User: What is the target, and where does the antibody sit on it?

Reply: It is a polynucleotide kinase from Phyllobacteriaceae, possibly just one domain of it. The antibody's variable domains, VH and VL, meet a mostly helical surface flanked by loops. Both the structures and the binding outcomes here are computed, not measured.

User: Here are the sequences, numbered sequentially along each chain, with no antibody numbering scheme.

Target: MSGWIGVDFDRTLAVYNGWKGYNHLGEPIMPMVDRIKRWLANGVEVRIFTARWCDVENRQTLQTLMHAWLAKLDIPPLKITNEKDFDTIEIWDDIAVGVEPNTGQCRMGPTGRPLW

Starting antibody: VH: EVQLQESGPSLVKPSQTLSLTCSVTGDTSSIYFYSWIRKFPGNKLEYMGYILNDGVTQYHPSLKSRISITRDTSKNQHYLQLSSVTTEDTATYYCANDGLDYWGEGTLVTVSA VL: DIVLTQSPATLSVTPGDSVSLSCRASQSIDDNLHWYQQKSHESPRLLIKYADYRHSGIPSRFSGSGSGTDFTLSINSVETEDFGMYFCQQNEDWPYTFGGGTKLEIK

This is the structural model for those sequences.
Amino acid sequence: MSGWIGVDFDRTLAVYNGWKGYNHLGEPIMPMVDRIKRWLANGVEVRIFTARWCDVENRQTLQTLMHAWLAKLDIPPLKITNEKDFDTIEIWDDIAVGVEPNTGQCRMGPTGRPLW
Amino acid sequence: EVQLQESGPSLVKPSQTLSLTCSVTGDTSSIYFYSWIRKFPGNKLEYMGYILNDGVTQYHPSLKSRISITRDTSKNQHYLQLSSVTTEDTATYYCANDGLDYWGEGTLVTVSA
Amino acid sequence: DIVLTQSPATLSVTPGDSVSLSCRASQSIDDNLHWYQQKSHESPRLLIKYADYRHSGIPSRFSGSGSGTDFTLSINSVETEDFGMYFCQQNEDWPYTFGGGTKLEIK
């Protein structure tokens, strides 16, 4: 598989109960951690796809803290981004709505909310 | 606004332990870890290591057997210890914040007999 | 360790000249490259983050560019306060490393 899979951090890879600063990275969500490890073992590139990356002034801090968090789980440093590119193949994100290609129909909407 | 200031002895004998203190004043609520960097004669900079707010450390591999970075959160102080020093450890030592946008003034430490 | 090679070692200019300082990495570091200025008897001052993002309070005459292995710091119309040392620094991989510096001096 060529390209990379993006995984959101808060509420997808780590438990999140509101903003508590950059040094508060939540507890790992192990099904997602195990999934990332399987992807890496199969040679798939994985990147952290997170809104935390939006503030360029804090990227150095966030990168060091996230890499330390990943290291505790025996995961190598992953690239961190907030942008897709032409090599993006999947996005795993708790707030995403999946759409059927070329139809405008959703495969899955947000849990507990009406669809438009 | 944050200010960092290094303090400690300016002269250390070979084989002794170099010990420095970084004192931090001002609003530290946006600082998530602290670093030590040194500048050798001849303008070579070395990132020695860092300490996260939870006490986790990372050290330069060439220093790992001799370096210790610790903290006292009640005093807003961070400490560098470098054991078994030689004249090659003569440098200006800086402490800095996580983004490397706040640096102390630096303190020259000379290692000589 | 990722080696950052800066060139030239010394750059002599008159105030008002525009200059470019080079930093080359021994392997790809994407955009994980930062620029610092250090004047005599002062601490380093952060100029540019992540190759091209100007840090708060840095004059617009400073700009950065590049990605991968080749990076440039540009100073448009050098001012007298700009003379001093310039260092690049990478945070792609541990240990984080600095370049050897470029001295910008008056001629």

In the first trial, what comes of VL Asp30Tyr, Asn32Leu and Tyr50Phe together?

Reply: Computed binding drops sharply, and no reliable pose emerges. In the starting design, VL Asp30 forms a salt bridge with target Lys79, and VL Asn32 grazes target Gln63. VL Tyr50 lies against the target's Trp53, Arg59 and Gln60, hydrogen bonding to the backbone of the last two. Stripping polar groups from all three positions may be the problem, but no single change can be blamed. The start remains the working design.

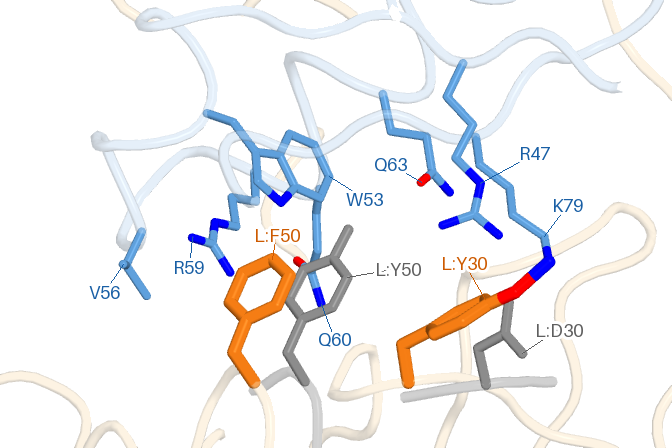
VL Tyr50Phe and Asp30Tyr near target Trp53, Arg59, Gln60 and Lys79, with old side chains gray, new ones orange and target residues blue. Here and below, any dashes link polar atoms that lie close in one sampled model; a bond that most other predictions lack is treated as absent in the text.

User: What about VL Tyr96Trp, in the third binding loop?

Reply: Computed binding goes up. The tyrosine hydrogen bonds to target Thr64, whereas tryptophan packs against it. The broader ring probably covers the threonine well enough to outweigh both the lost bond and a lost contact between VH Phe33 and target Thr61. VL Trp96 joins the working design.

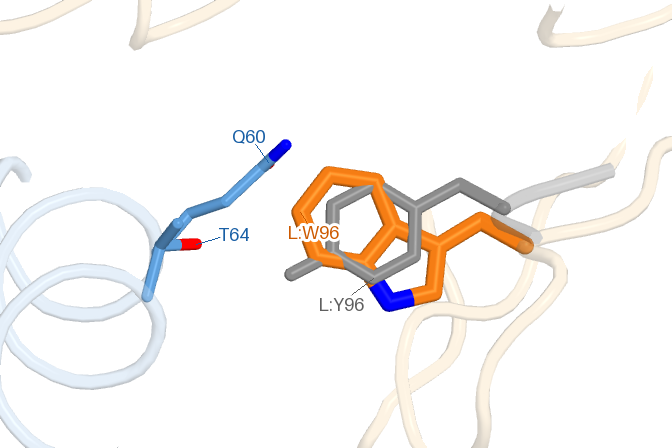
VL Tyr96Trp with target Gln60 and Thr64.

User: And VL His55Glu, in the second loop?

Reply: That brings a large fall in computed binding. Histidine hydrogen bonds to target Glu57, while glutamate puts a second negative charge beside it, and the two likely repel. The neighboring VL Ser56 also loses its backbone hydrogen bond to Glu57. The histidine stays.

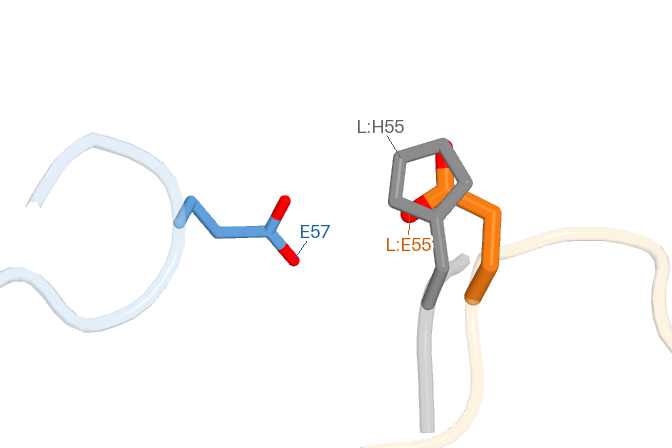
VL His55Glu beside target Glu57.

User: How does VL His55Met fare?

Reply: Computed binding goes down. Methionine rests against target Glu57 but cannot replace the hydrogen bond. VL Lys49 loses its salt bridge to that glutamate, and VL Ser56 its backbone bond. New hydrogen bonds, from VL Tyr53 to Glu57 and from VH Asp98 to target Gln60, apparently do not compensate. Avoiding a like charge seems insufficient here, and the change is dropped.

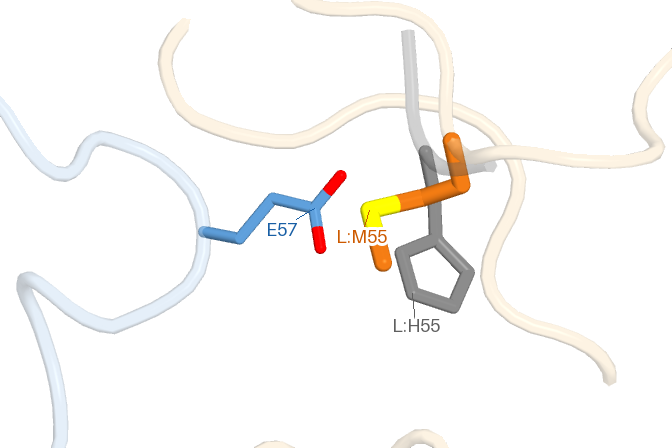
VL His55Met beside target Glu57.

User: What does VL Lys49Arg do, in the framework?

Reply: It raises computed binding. Lysine makes a salt bridge with target Glu57 and a hydrogen bond to its backbone. Arginine gives up that bond but keeps the bridge and packs against target Val56 and Glu57, and VL His55 now leans on Glu57 too. Its long side chain and flat charged tip plausibly add surface contact while preserving the charge pair. VL Arg49 is carried forward with Trp96.

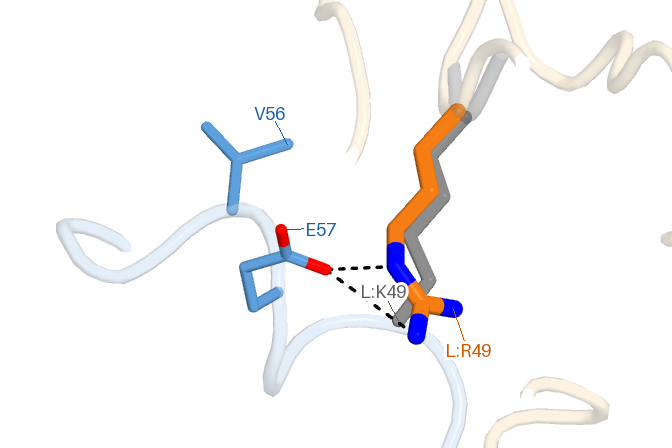
VL Lys49Arg with target Val56 and Glu57.

User: What happens with VH Asp54Arg, in the second loop?

Reply: Computed binding falls steeply. Aspartate forms a salt bridge with target Lys72, while arginine only brushes target Asn23. VL His55 also loses its packing on target Glu57. Reversing the charge removes the lysine's partner, which is the likeliest cause. The aspartate is kept.

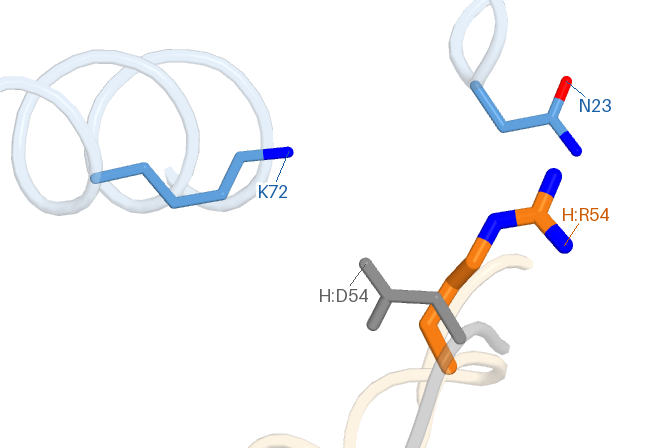
VH Asp54Arg with target Asn23 and Lys72.

User: Suppose VH Tyr32Gly is combined with VL Asn32Ala and Tyr50Asp?

Reply: Down goes computed binding. VH Tyr32 covers the target's Asn23, Thr61 and Leu65, whereas glycine offers only a backbone hydrogen bond to Asn23. VL Ala32 loses the faint contact with target Gln63. VL Asp50 gains a salt bridge to target Arg59 and still touches Val56, but gives up the tyrosine's contacts with Trp53 and Gln60. Losing two rings may cost more than the new contacts return, though the effects cannot be separated. None is kept.

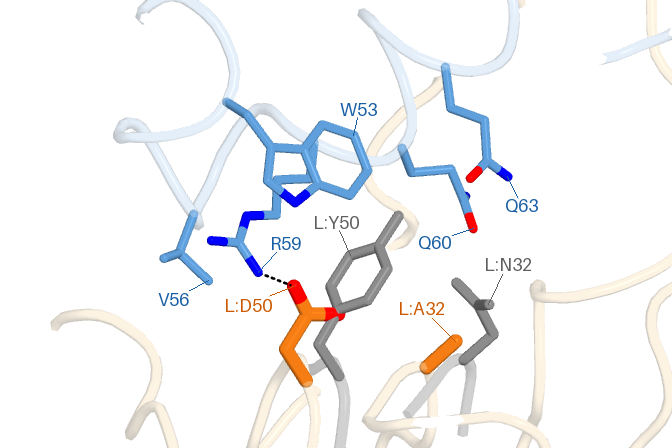
VL Tyr50Asp and Asn32Ala with target Trp53, Val56, Arg59, Gln60 and Gln63.

User: And VH Tyr32His by itself, in the first loop?

Reply: Computed binding holds about steady. Histidine lies against the same target residues as tyrosine, Asn23, Thr61 and Leu65, and VH Phe33 regains its contact with Thr61. A smaller ring appears to serve equally well. The working design keeps tyrosine.

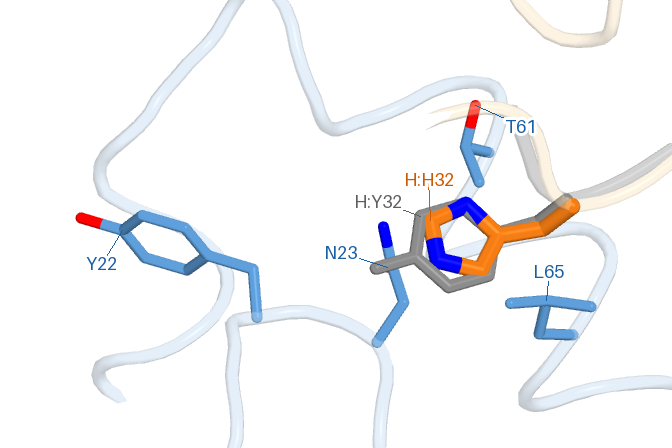
VH Tyr32His with target Tyr22, Asn23, Thr61 and Leu65.

User: What about VH Leu52Tyr with VL Arg54Leu and His55Leu?

Reply: The set sends computed binding far down, with no dependable pose. In the working design, VH Leu52 touches target Leu65, VL Arg54 skims target Glu57, and VL His55 both packs against and hydrogen bonds to that glutamate. Leucine cannot make this bond, which fits the earlier losses at VL position 55, but the bulkier tyrosine or the removed positive charge could also matter. All three are discarded.

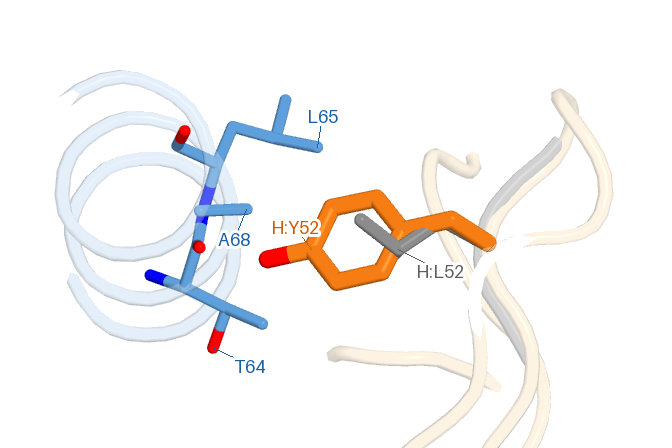
VH Leu52Tyr, laid onto the earlier design's pose, with target Thr64, Leu65 and Ala68.

User: How does VH Tyr50Asp turn out?

Reply: There is a large drop in computed binding. This second-loop tyrosine packs against target Thr64, while aspartate makes no lasting contact with the target. VH Phe33 picks up target Thr61, but a short, charged side chain probably leaves a gap where the ring sits. Tyrosine remains.

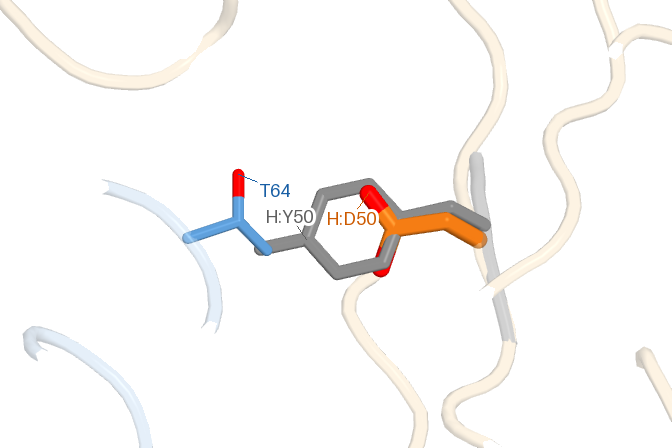
VH Tyr50Asp near target Thr64.

User: And VH Phe33Ser?

Reply: Computed binding declines. Phenylalanine also rests on target Thr64, and serine makes no stable contact, presumably because it is too short. Together with the results at VH position 50 and VL position 96, this suggests that Thr64 is best surrounded by large rings. The change is not kept.

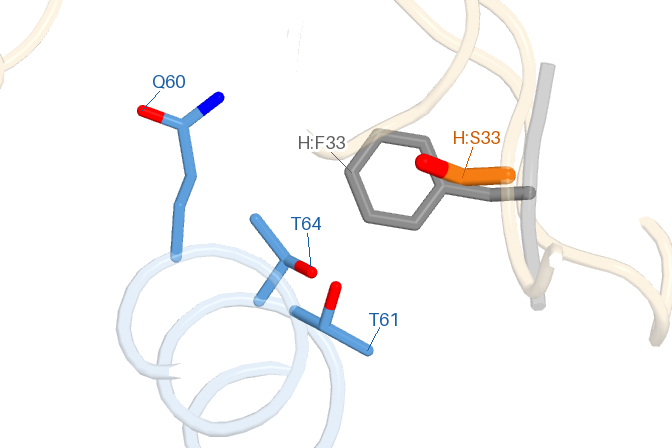
VH Phe33Ser with target Gln60, Thr61 and Thr64.

User: What does VH Thr28Ser do?

Reply: It leaves computed binding essentially unchanged. Neither residue makes steady contact with the target from this first-loop position, so removing a methyl group probably matters little. The working design stays as it is.

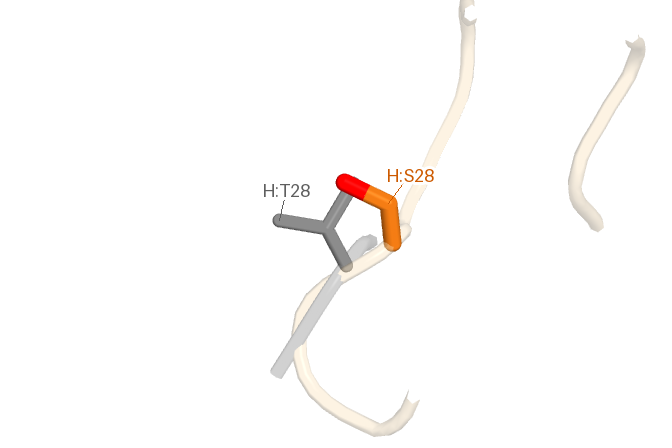
VH Thr28Ser, with no target residue close enough to draw.

User: And VH Tyr32Phe?

Reply: Computed binding stays about level. Phenylalanine keeps the contacts with the target's Asn23, Thr61 and Leu65. Since histidine does too, this position seems to need a ring more than the tyrosine's hydroxyl. The change is not adopted.

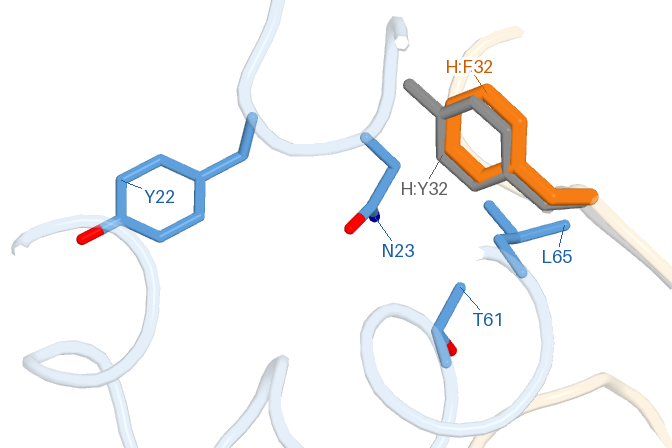
VH Tyr32Phe with target Tyr22, Asn23, Thr61 and Leu65.

User: What comes of VH Tyr32His, Phe33Tyr and Gln58Tyr together?

Reply: Computed binding rises. VH His32 preserves the old ring's contacts. VH Tyr33 keeps the packing on target Thr64, adds a hydrogen bond to it and reaches target Thr61. VH Tyr58 just grazes target Ala68, where glutamine has no steady contact. The histidine alone makes little difference, so the added hydroxyl at VH position 33 is an attractive explanation, but no variant isolates it. All three enter the working design.

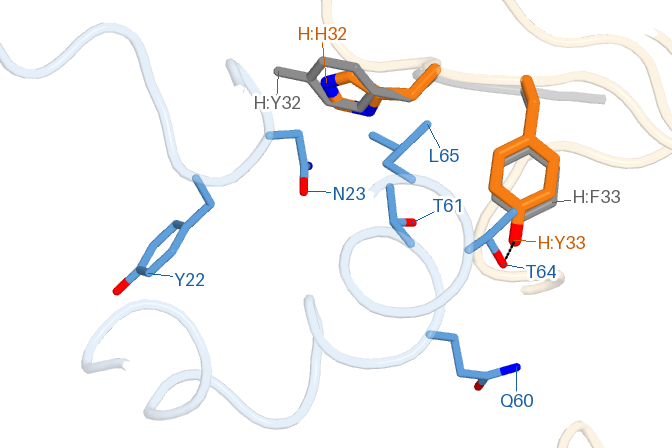
VH Tyr32His and Phe33Tyr with target Asn23, Thr61, Thr64 and Leu65.

User: What about VH His32Tyr with VL Arg49Lys and His55Gln?

Reply: Computed binding goes down a long way. VH Tyr32 keeps the histidine's contacts and adds target Tyr22. VL Lys49, however, holds only a hydrogen bond to the backbone of target Glu57, losing arginine's salt bridge, packing and bond to target Gln60. VL Gln55 hardly reaches Glu57, and VL Asn32 and Tyr50 lose hydrogen bonds to target Gln63. A loosened grip around Glu57 is the likely cause, though the blame cannot be divided. The working design is unchanged.

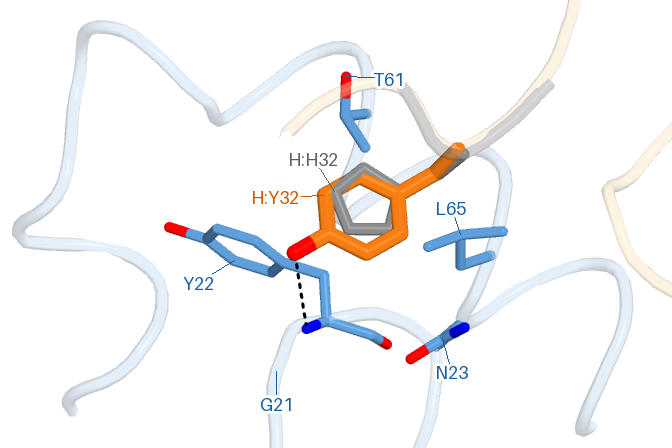
VH His32Tyr with target Tyr22, Asn23, Thr61 and Leu65.

User: Which design is best overall?

Reply: The one carrying VL Tyr96Trp and Lys49Arg with VH Tyr32His, Phe33Tyr and Gln58Tyr. Its computed binding is far above the start's, and its interface is predicted with confidence.

Its sequences are: VH: EVQLQESGPSLVKPSQTLSLTCSVTGDTSSIHYYSWIRKFPGNKLEYMGYILNDGVTYYHPSLKSRISITRDTSKNQHYLQLSSVTTEDTATYYCANDGLDYWGEGTLVTVSA VL: DIVLTQSPATLSVTPGDSVSLSCRASQSIDDNLHWYQQKSHESPRLLIRYADYRHSGIPSRFSGSGSGTDFTLSINSVETEDFGMYFCQQNEDWPWTFGGGTKLEIK

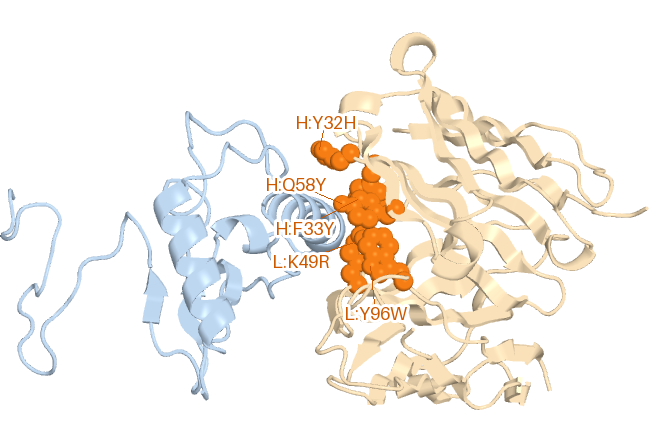
The whole final complex, with the target pale blue, the antibody pale orange and side chains that differ from the start as orange spheres.

User: So what does this target want from a binder?

Reply: The predictions favor aromatic cover over the target's Thr61, Thr64 and Leu65. VH Tyr33, VH Tyr50 and VL Trp96 surround Thr64, while tyrosine, phenylalanine and histidine serve about equally at VH position 32.

They also favor matched charges and hydrogen bonds. Target Glu57 is best met by VL Arg49 and His55, and target Lys72 by VH Asp54. VL Asp30 pairs with target Lys79, and VL Tyr50 spans the target's Trp53, Arg59 and Gln60, though neither is changed alone, so their individual worth is less certain.

The predictions argue against an acid beside target Glu57, a positive charge in place of Lys72's partner, the loss of the hydrogen bond from VL position 55, and short side chains in place of the rings around Thr64.